# Side-chain replacements in an antibody Fv against a PadR-family regulator

Target, a PadR-family transcriptional regulator from Eubacteriales: MKVDKSLITGSTTMLVLSLLKDGDKYGYEMIKELEKKSDETFSLKEGTLYPILHGLEVDGMVESYSKESEMGRKRKYYRLTKKGLRLLEEKKEEWNLFASKVNKVLGGSGYALA

Starting Fv: VH: QVQLQESGAEVMKPGASVKISCKATGYTIANYYMEWVKQRPGHGLEWIGEIYLKTGRIYYNEKFKGKATFTADTSSNTAYMQLSSLTSEDSAVYYCARYKLAIDYWGQGTTLTVSS VL: DIELTQSPATLSVTPGDSVSLSCRASQSIDDDLHWYQQKSHESPRLLIKYATRLQSGIPSRFSGSGSGTDFTLSINSVETEDFGMYFCQQDYSHIATFGGGTKLEIK

Binder residues carry H: (heavy) or L: (light) and are numbered sequentially along each chain; target residues have no prefix. The site comprised helical residues L20, K21, K82, K83, L85, R86 and E89, and strand residues D22, G23, D24, R79 and L80. All structures and outcomes were computed, not measured. Each mutant was compared with its parent, the best design up to that point.

## H:Y52->M + H:Y99->P + L:Y50->L

H:Y52 hydrogen-bonded to the K21 backbone, H:Y99 lay against K82, and L:Y50 against R86. With these replacements, the modelled complex appeared less stable than the parent. No reliable pose emerged, though proline may have distorted CDR-H3.

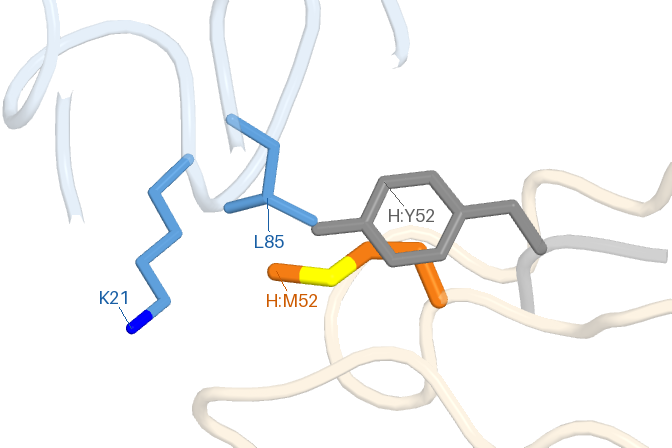
H:Y52->M is shown with the old side chain gray, the new one orange, and target K21 and L85 blue. Here and below, any dashes link polar atoms that lie close in one sampled model; the text counts only contacts that most of the models share.

## H:Y52->F + H:Y59->F + L:D91->S

H:Y52 bonded to the K21 backbone, while H:Y59 grazed E63 and R79, and L:D91 grazed K82. The mutant was predicted to bind less strongly. Its placement was uncertain, so a lost bond to K21 was only a possible cause.

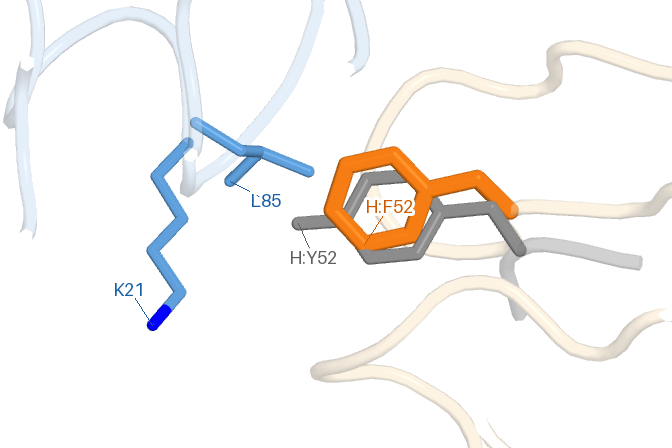
H:Y52->F is shown with K21 and L85.

## H:L101->F + L:D32->L

H:L101 rested against R86 and E89, and L:D32 formed salt bridges with K83 and R86. The predicted effect on binding was a reduction. Without a dependable pose, added bulk and lost charge could not be separated.

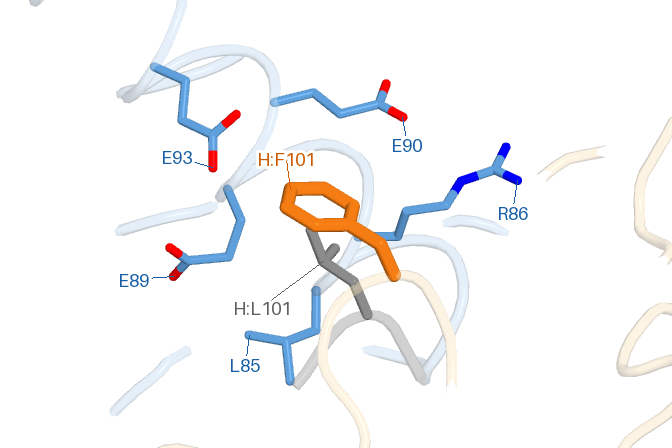
H:L101->F is shown with L85, R86 and E89.

## H:Y59->F + L:D31->I

H:Y59 lightly touched E63 and R79, and L:D31 paired with R86. The computed complex appeared less stable than the parent. Its geometry was unresolved, but isoleucine cannot form a salt bridge, which may have contributed.

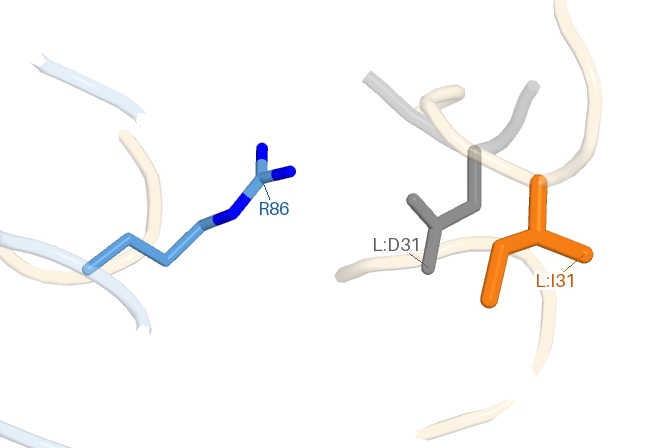
L:D31->I is shown with R86.

## H:E35->V + H:E50->L + L:Y50->F

Both glutamates formed salt bridges with K82, and L:Y50 contacted R86. The mutant was expected to bind about as strongly as the parent, which was retained. No trustworthy pose explained why losing both acids was tolerated.

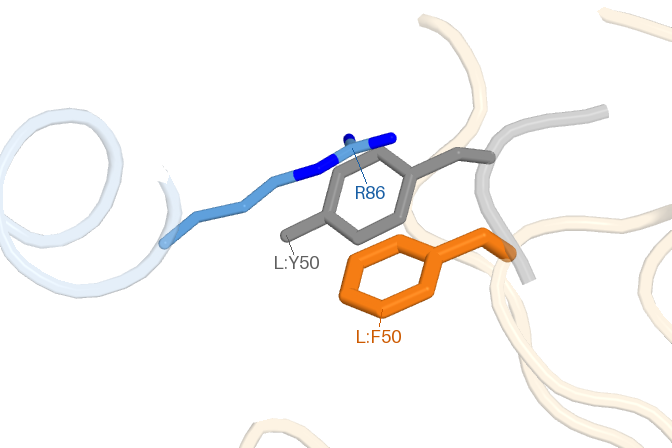
L:Y50->F is shown with R86.

## H:T55->R + L:D91->G

H:T55 sat against G23, and L:D91 brushed K82. The predicted effect was roughly neutral, and the parent stayed. H:R55 paired with D24 and hydrogen-bonded to the L20, K21 and L80 backbones. Losing the bond from H:Y52 to K21 and the bridge from L:D32 to R86 may have offset these gains.

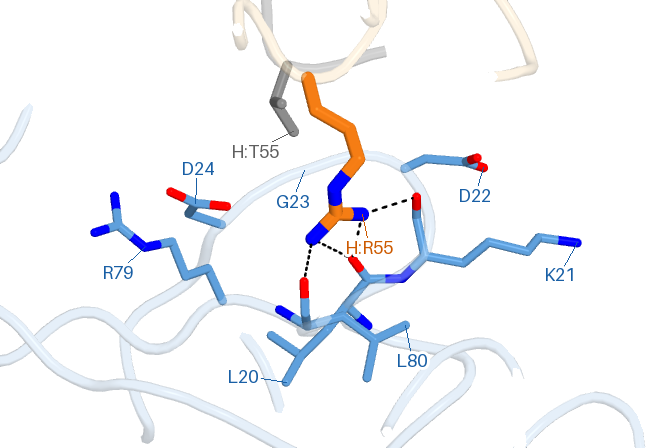
H:T55->R is shown with L20, K21, G23, D24 and L80.

## H:E35->R + H:L101->Y + L:H94->R

H:E35 paired with K82, H:L101 contacted R86 and E89, and L:H94 hydrogen-bonded to E63. The modelled complex appeared less stable. No pose was secure, but the lysine-rich helix plausibly repelled the added arginines.

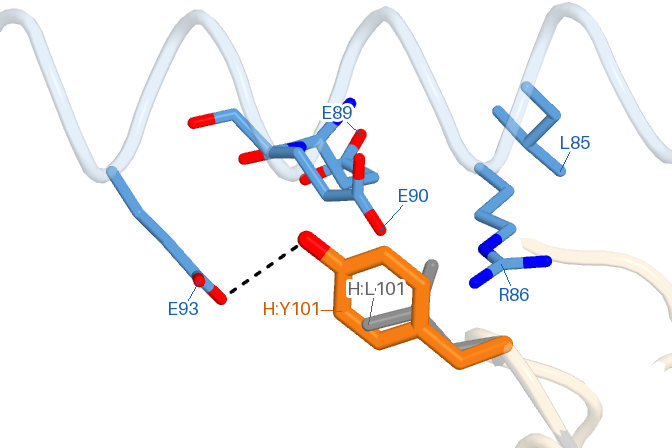
H:L101->Y is shown with L85, R86 and E89.

## H:Y33->Q + H:R57->Q + L:Y92->F

H:Y33 lay against K82 and L85, and L:Y92 against K83. H:R57 paired with D24 but also touched the like-charged R79. Binding was predicted to be about as strong, so the starting design remained the parent. The pose was too uncertain to explain this.

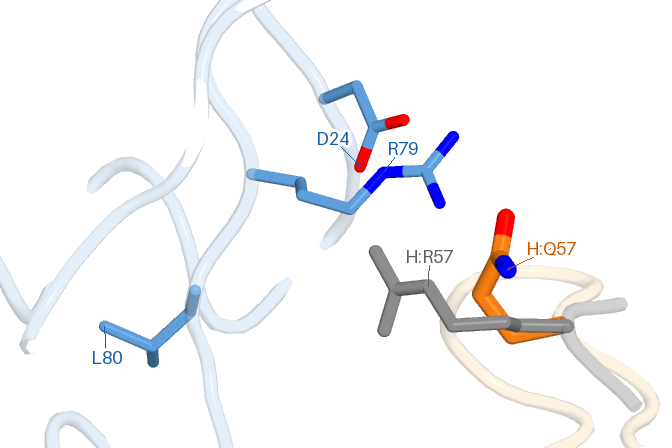
H:R57->Q is shown with D24, R79 and L80.

## H:T55->A + L:Y50->L

H:T55 in CDR-H2 contacted G23, and L:Y50 in CDR-L2 contacted R86. The predicted effect on binding was an improvement, and this mutant became the parent.

H:A55 only grazed K21, and L:L50 only grazed R86. Elsewhere, H:Y32 met E89 and H:Y52 met L85, although L:D31 lost its bridge to R86 and H:K54 approached the like-charged K21. The benefit may therefore have been indirect, with smaller side chains letting neighbouring rings settle against the helix.

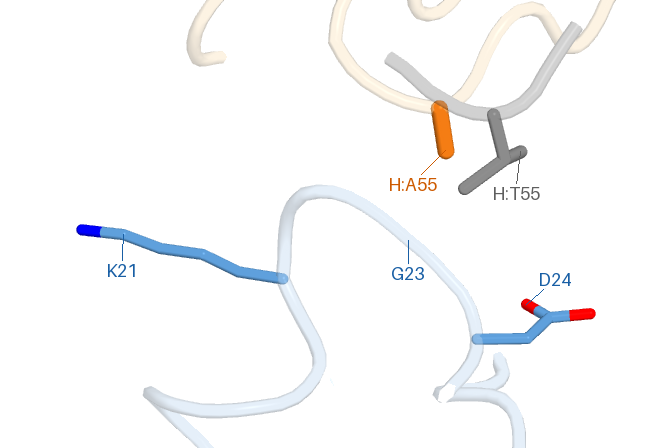
H:T55->A is shown with K21, G23 and D24.

## H:Y52->F + H:Y99->F + L:L50->Y

H:Y52 bonded to the K21 backbone and touched L85, H:Y99 lay against K82 and hydrogen-bonded to R86, and L:L50 skimmed R86. The computed complex appeared far less stable and had no reliable pose. Phenylalanine lacks tyrosine's hydroxyl, so lost hydrogen bonds were a plausible cause.

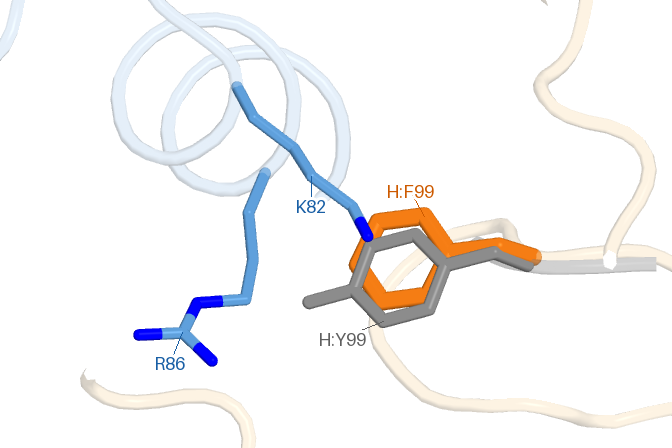
H:Y99->F is shown laid onto the earlier design's pose, with K82 and R86.

## L:D32->Y + L:L50->Y + L:R53->M

L:D32 formed salt bridges with K83 and R86, L:L50 skimmed R86, and L:R53 paired with E90. The mutant was predicted to bind more strongly and became the parent.

In a shifted pose, L:Y32 lay against K83 and R86, L:Y50 met R86, and L:M53 made no lasting contact. Salt bridges formed from L:D31 to R86 and from H:K54 to D22, and H:L101 reached L85, while H:Y32, H:Y33 and H:E50 lost some packing. Lysine and arginine offer long, partly nonpolar surfaces to aromatic rings, which may have helped compensate for the charge pairs removed.

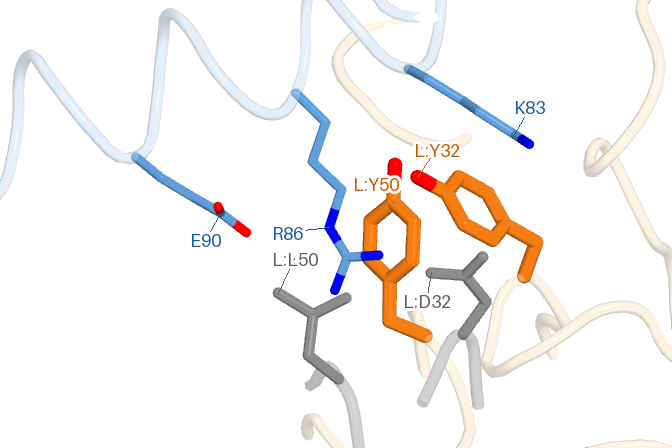
L:D32->Y + L:L50->Y is shown with K83, R86 and E90.

## H:Y52->W + H:R57->Y + H:K100->F

H:Y52 bonded to the K21 backbone. H:R57 bonded to the L80 backbone but pressed against the like-charged R79, and H:K100 in CDR-H3 had no persistent contact. The predicted effect on binding was a large improvement, and all three replacements were carried forward.

H:W52 lay across K21, L80 and L85. H:Y57 kept the R79 and L80 contacts and added packing and a hydrogen bond with D24, while H:F100 rested on E89. H:K54 lost its bridge to D22, and H:L101 left L85. Better burial of the target leucines and relief of charge repulsion probably helped, though no replacement was tested alone.

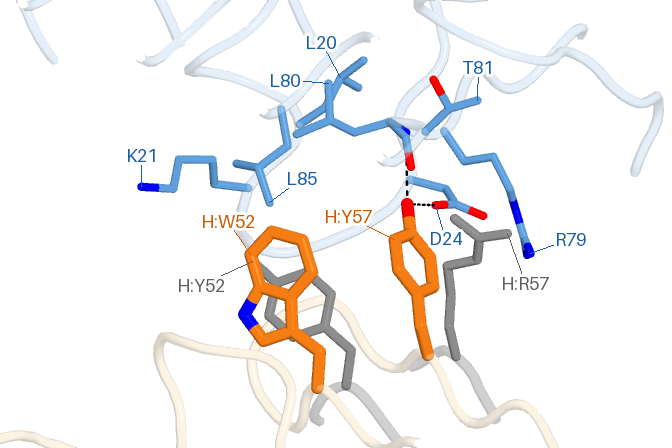
H:Y52->W + H:R57->Y is shown with K21, D24, R79, L80 and L85.

## H:Y57->E + L:D31->A + L:Y50->P

H:Y57 engaged D24, R79 and the L80 backbone, while L:D31 paired with R86 and L:Y50 lay against it. The modelled complex appeared far less stable, with no dependable pose. Glutamate may have repelled D24 just as R86 lost two partners.

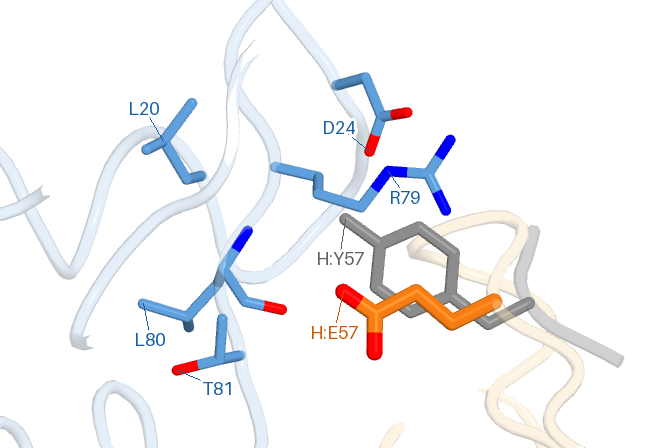
H:Y57->E is shown with D24, R79 and L80.

## H:Y33->L + H:E50->A

H:Y33 flanked K82, and H:E50 formed a salt bridge with it. The mutant was predicted to bind far less strongly. H:L33 still touched K82, but H:A50 had no stable contact, and H:Y57 lost its hold on D24 and R79. New bonds from H:K54 to D22 and G23 and from H:Y59 to E63 apparently did not compensate. Because an earlier parent tolerated losing H:E50, the missing bridge was probably not the whole explanation.

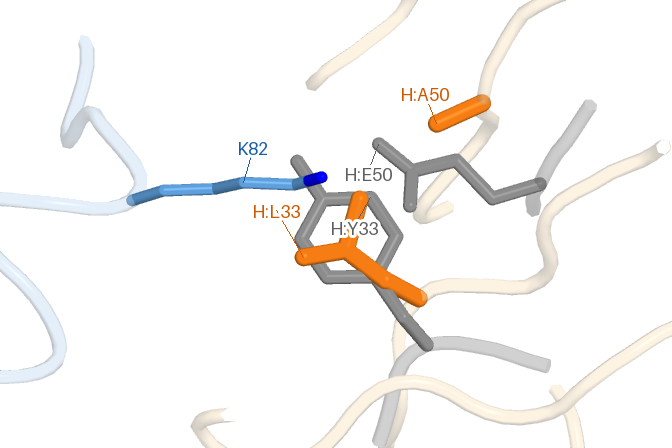
H:Y33->L + H:E50->A is shown with K82.

## H:Y33->W + H:G56->H + L:Y92->D

H:Y33 flanked K82, H:G56 had no regular partner, and L:Y92 touched and hydrogen-bonded to K83. The predicted effect was about neutral, and the parent was kept. The pose shifted: H:W33 covered T81, K82 and L85, H:H56 bonded to D24 and R79, and L:D92 paired with K83. Meanwhile H:W52 left L85 and H:Y57 left D24, suggesting an exchange of comparable contacts.

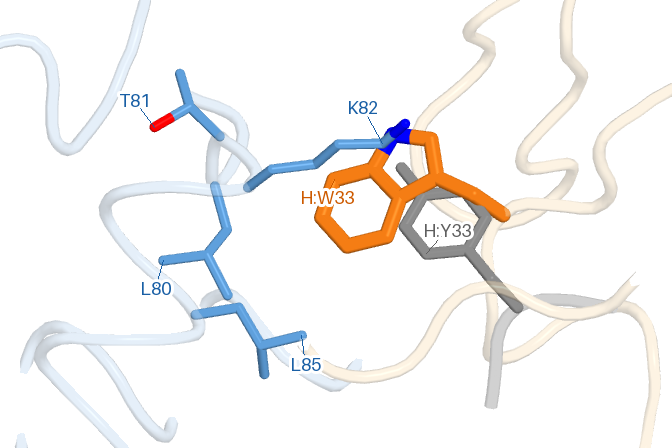
H:Y33->W is shown with T81, K82 and L85.

## H:A55->Q + H:Y57->E + H:Y99->E

H:A55 skimmed K21 through G23, H:Y57 engaged D24, R79 and L80, and H:Y99 flanked K82. The computed complex appeared far less stable.

H:Q55 bonded to the L20 and K21 backbones, and L:D30 paired with K83. H:E99 bridged to K82, but H:E35 no longer did, and H:E57 sat near the like-charged D24. That repulsion, with lost packing of H:W52 on L80 and L:Y32 on R86, likely outweighed the new bonds.

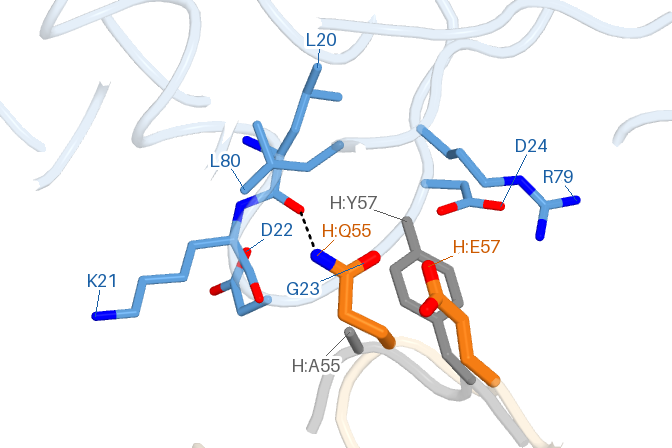
H:A55->Q + H:Y57->E is shown with L20, K21, D24, R79 and L80.

## H:Y33->L + L:Y32->D + L:Y50->R

H:Y33 contacted K82, L:Y32 contacted K83 and R86, and L:Y50 contacted R86. The mutant was predicted to bind far less strongly. Its pose was unresolved, but removing three rings probably cost packing, and L:R50 may have repelled R86.

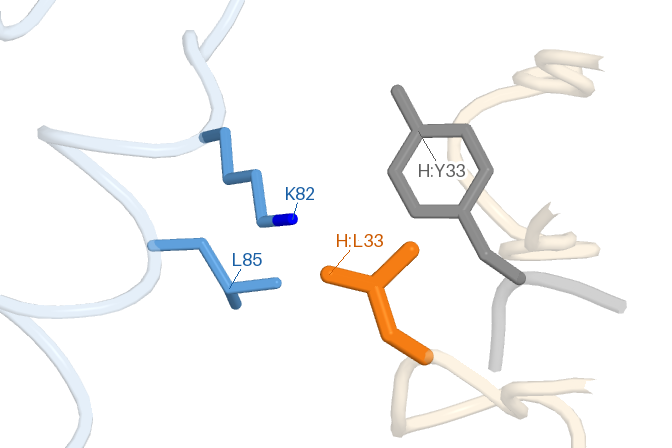
H:Y33->L is shown with K82 and L85.

## H:Y52->W + H:T55->A + H:R57->Y + H:K100->F + L:D32->Y + L:R53->M

Best design overall: VH: QVQLQESGAEVMKPGASVKISCKATGYTIANYYMEWVKQRPGHGLEWIGEIWLKAGYIYYNEKFKGKATFTADTSSNTAYMQLSSLTSEDSAVYYCARYFLAIDYWGQGTTLTVSS VL: DIELTQSPATLSVTPGDSVSLSCRASQSIDDYLHWYQQKSHESPRLLIKYATMLQSGIPSRFSGSGSGTDFTLSINSVETEDFGMYFCQQDYSHIATFGGGTKLEIK

With these six replacements, the Fv was predicted to bind far better than the starting design, and its interface was modelled with confidence.

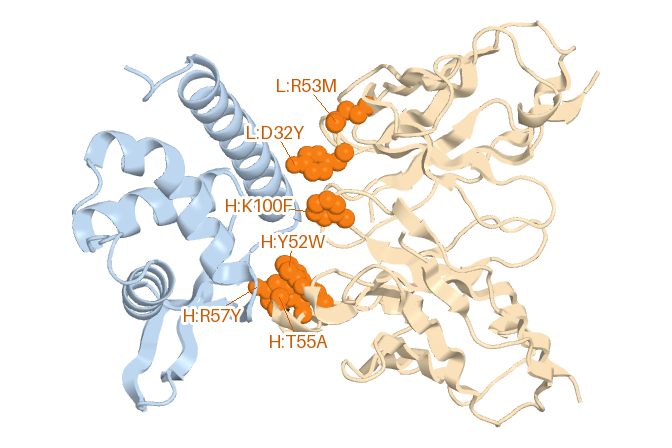
The final complex is shown with the target pale blue, the binder pale orange, and side chains that differ from the start as orange spheres.

## What the predictions favored

In CDR-H2, the predictions favored a large ring, H:W52, over K21, L80 and L85, a small H:A55, and an uncharged, hydrogen-bonding H:Y57 between D24 and R79. Along the basic helix, they favored tyrosines supported by acids: H:Y33, H:Y99, H:E35 and H:E50 around K82, and L:Y32, L:Y50, L:Y92 and L:D31 around K83 and R86. Hydrophobic H:F100 and H:L101 covered E89.

The predictions argued against glutamate at H:57, leucine at H:33, phenylalanine at H:52, proline at contact positions, and added arginines facing K82 or R86. Extra salt bridges did not reliably make up for lost aromatic packing. Because replacements always came in groups, each of these preferences was inferred from combinations.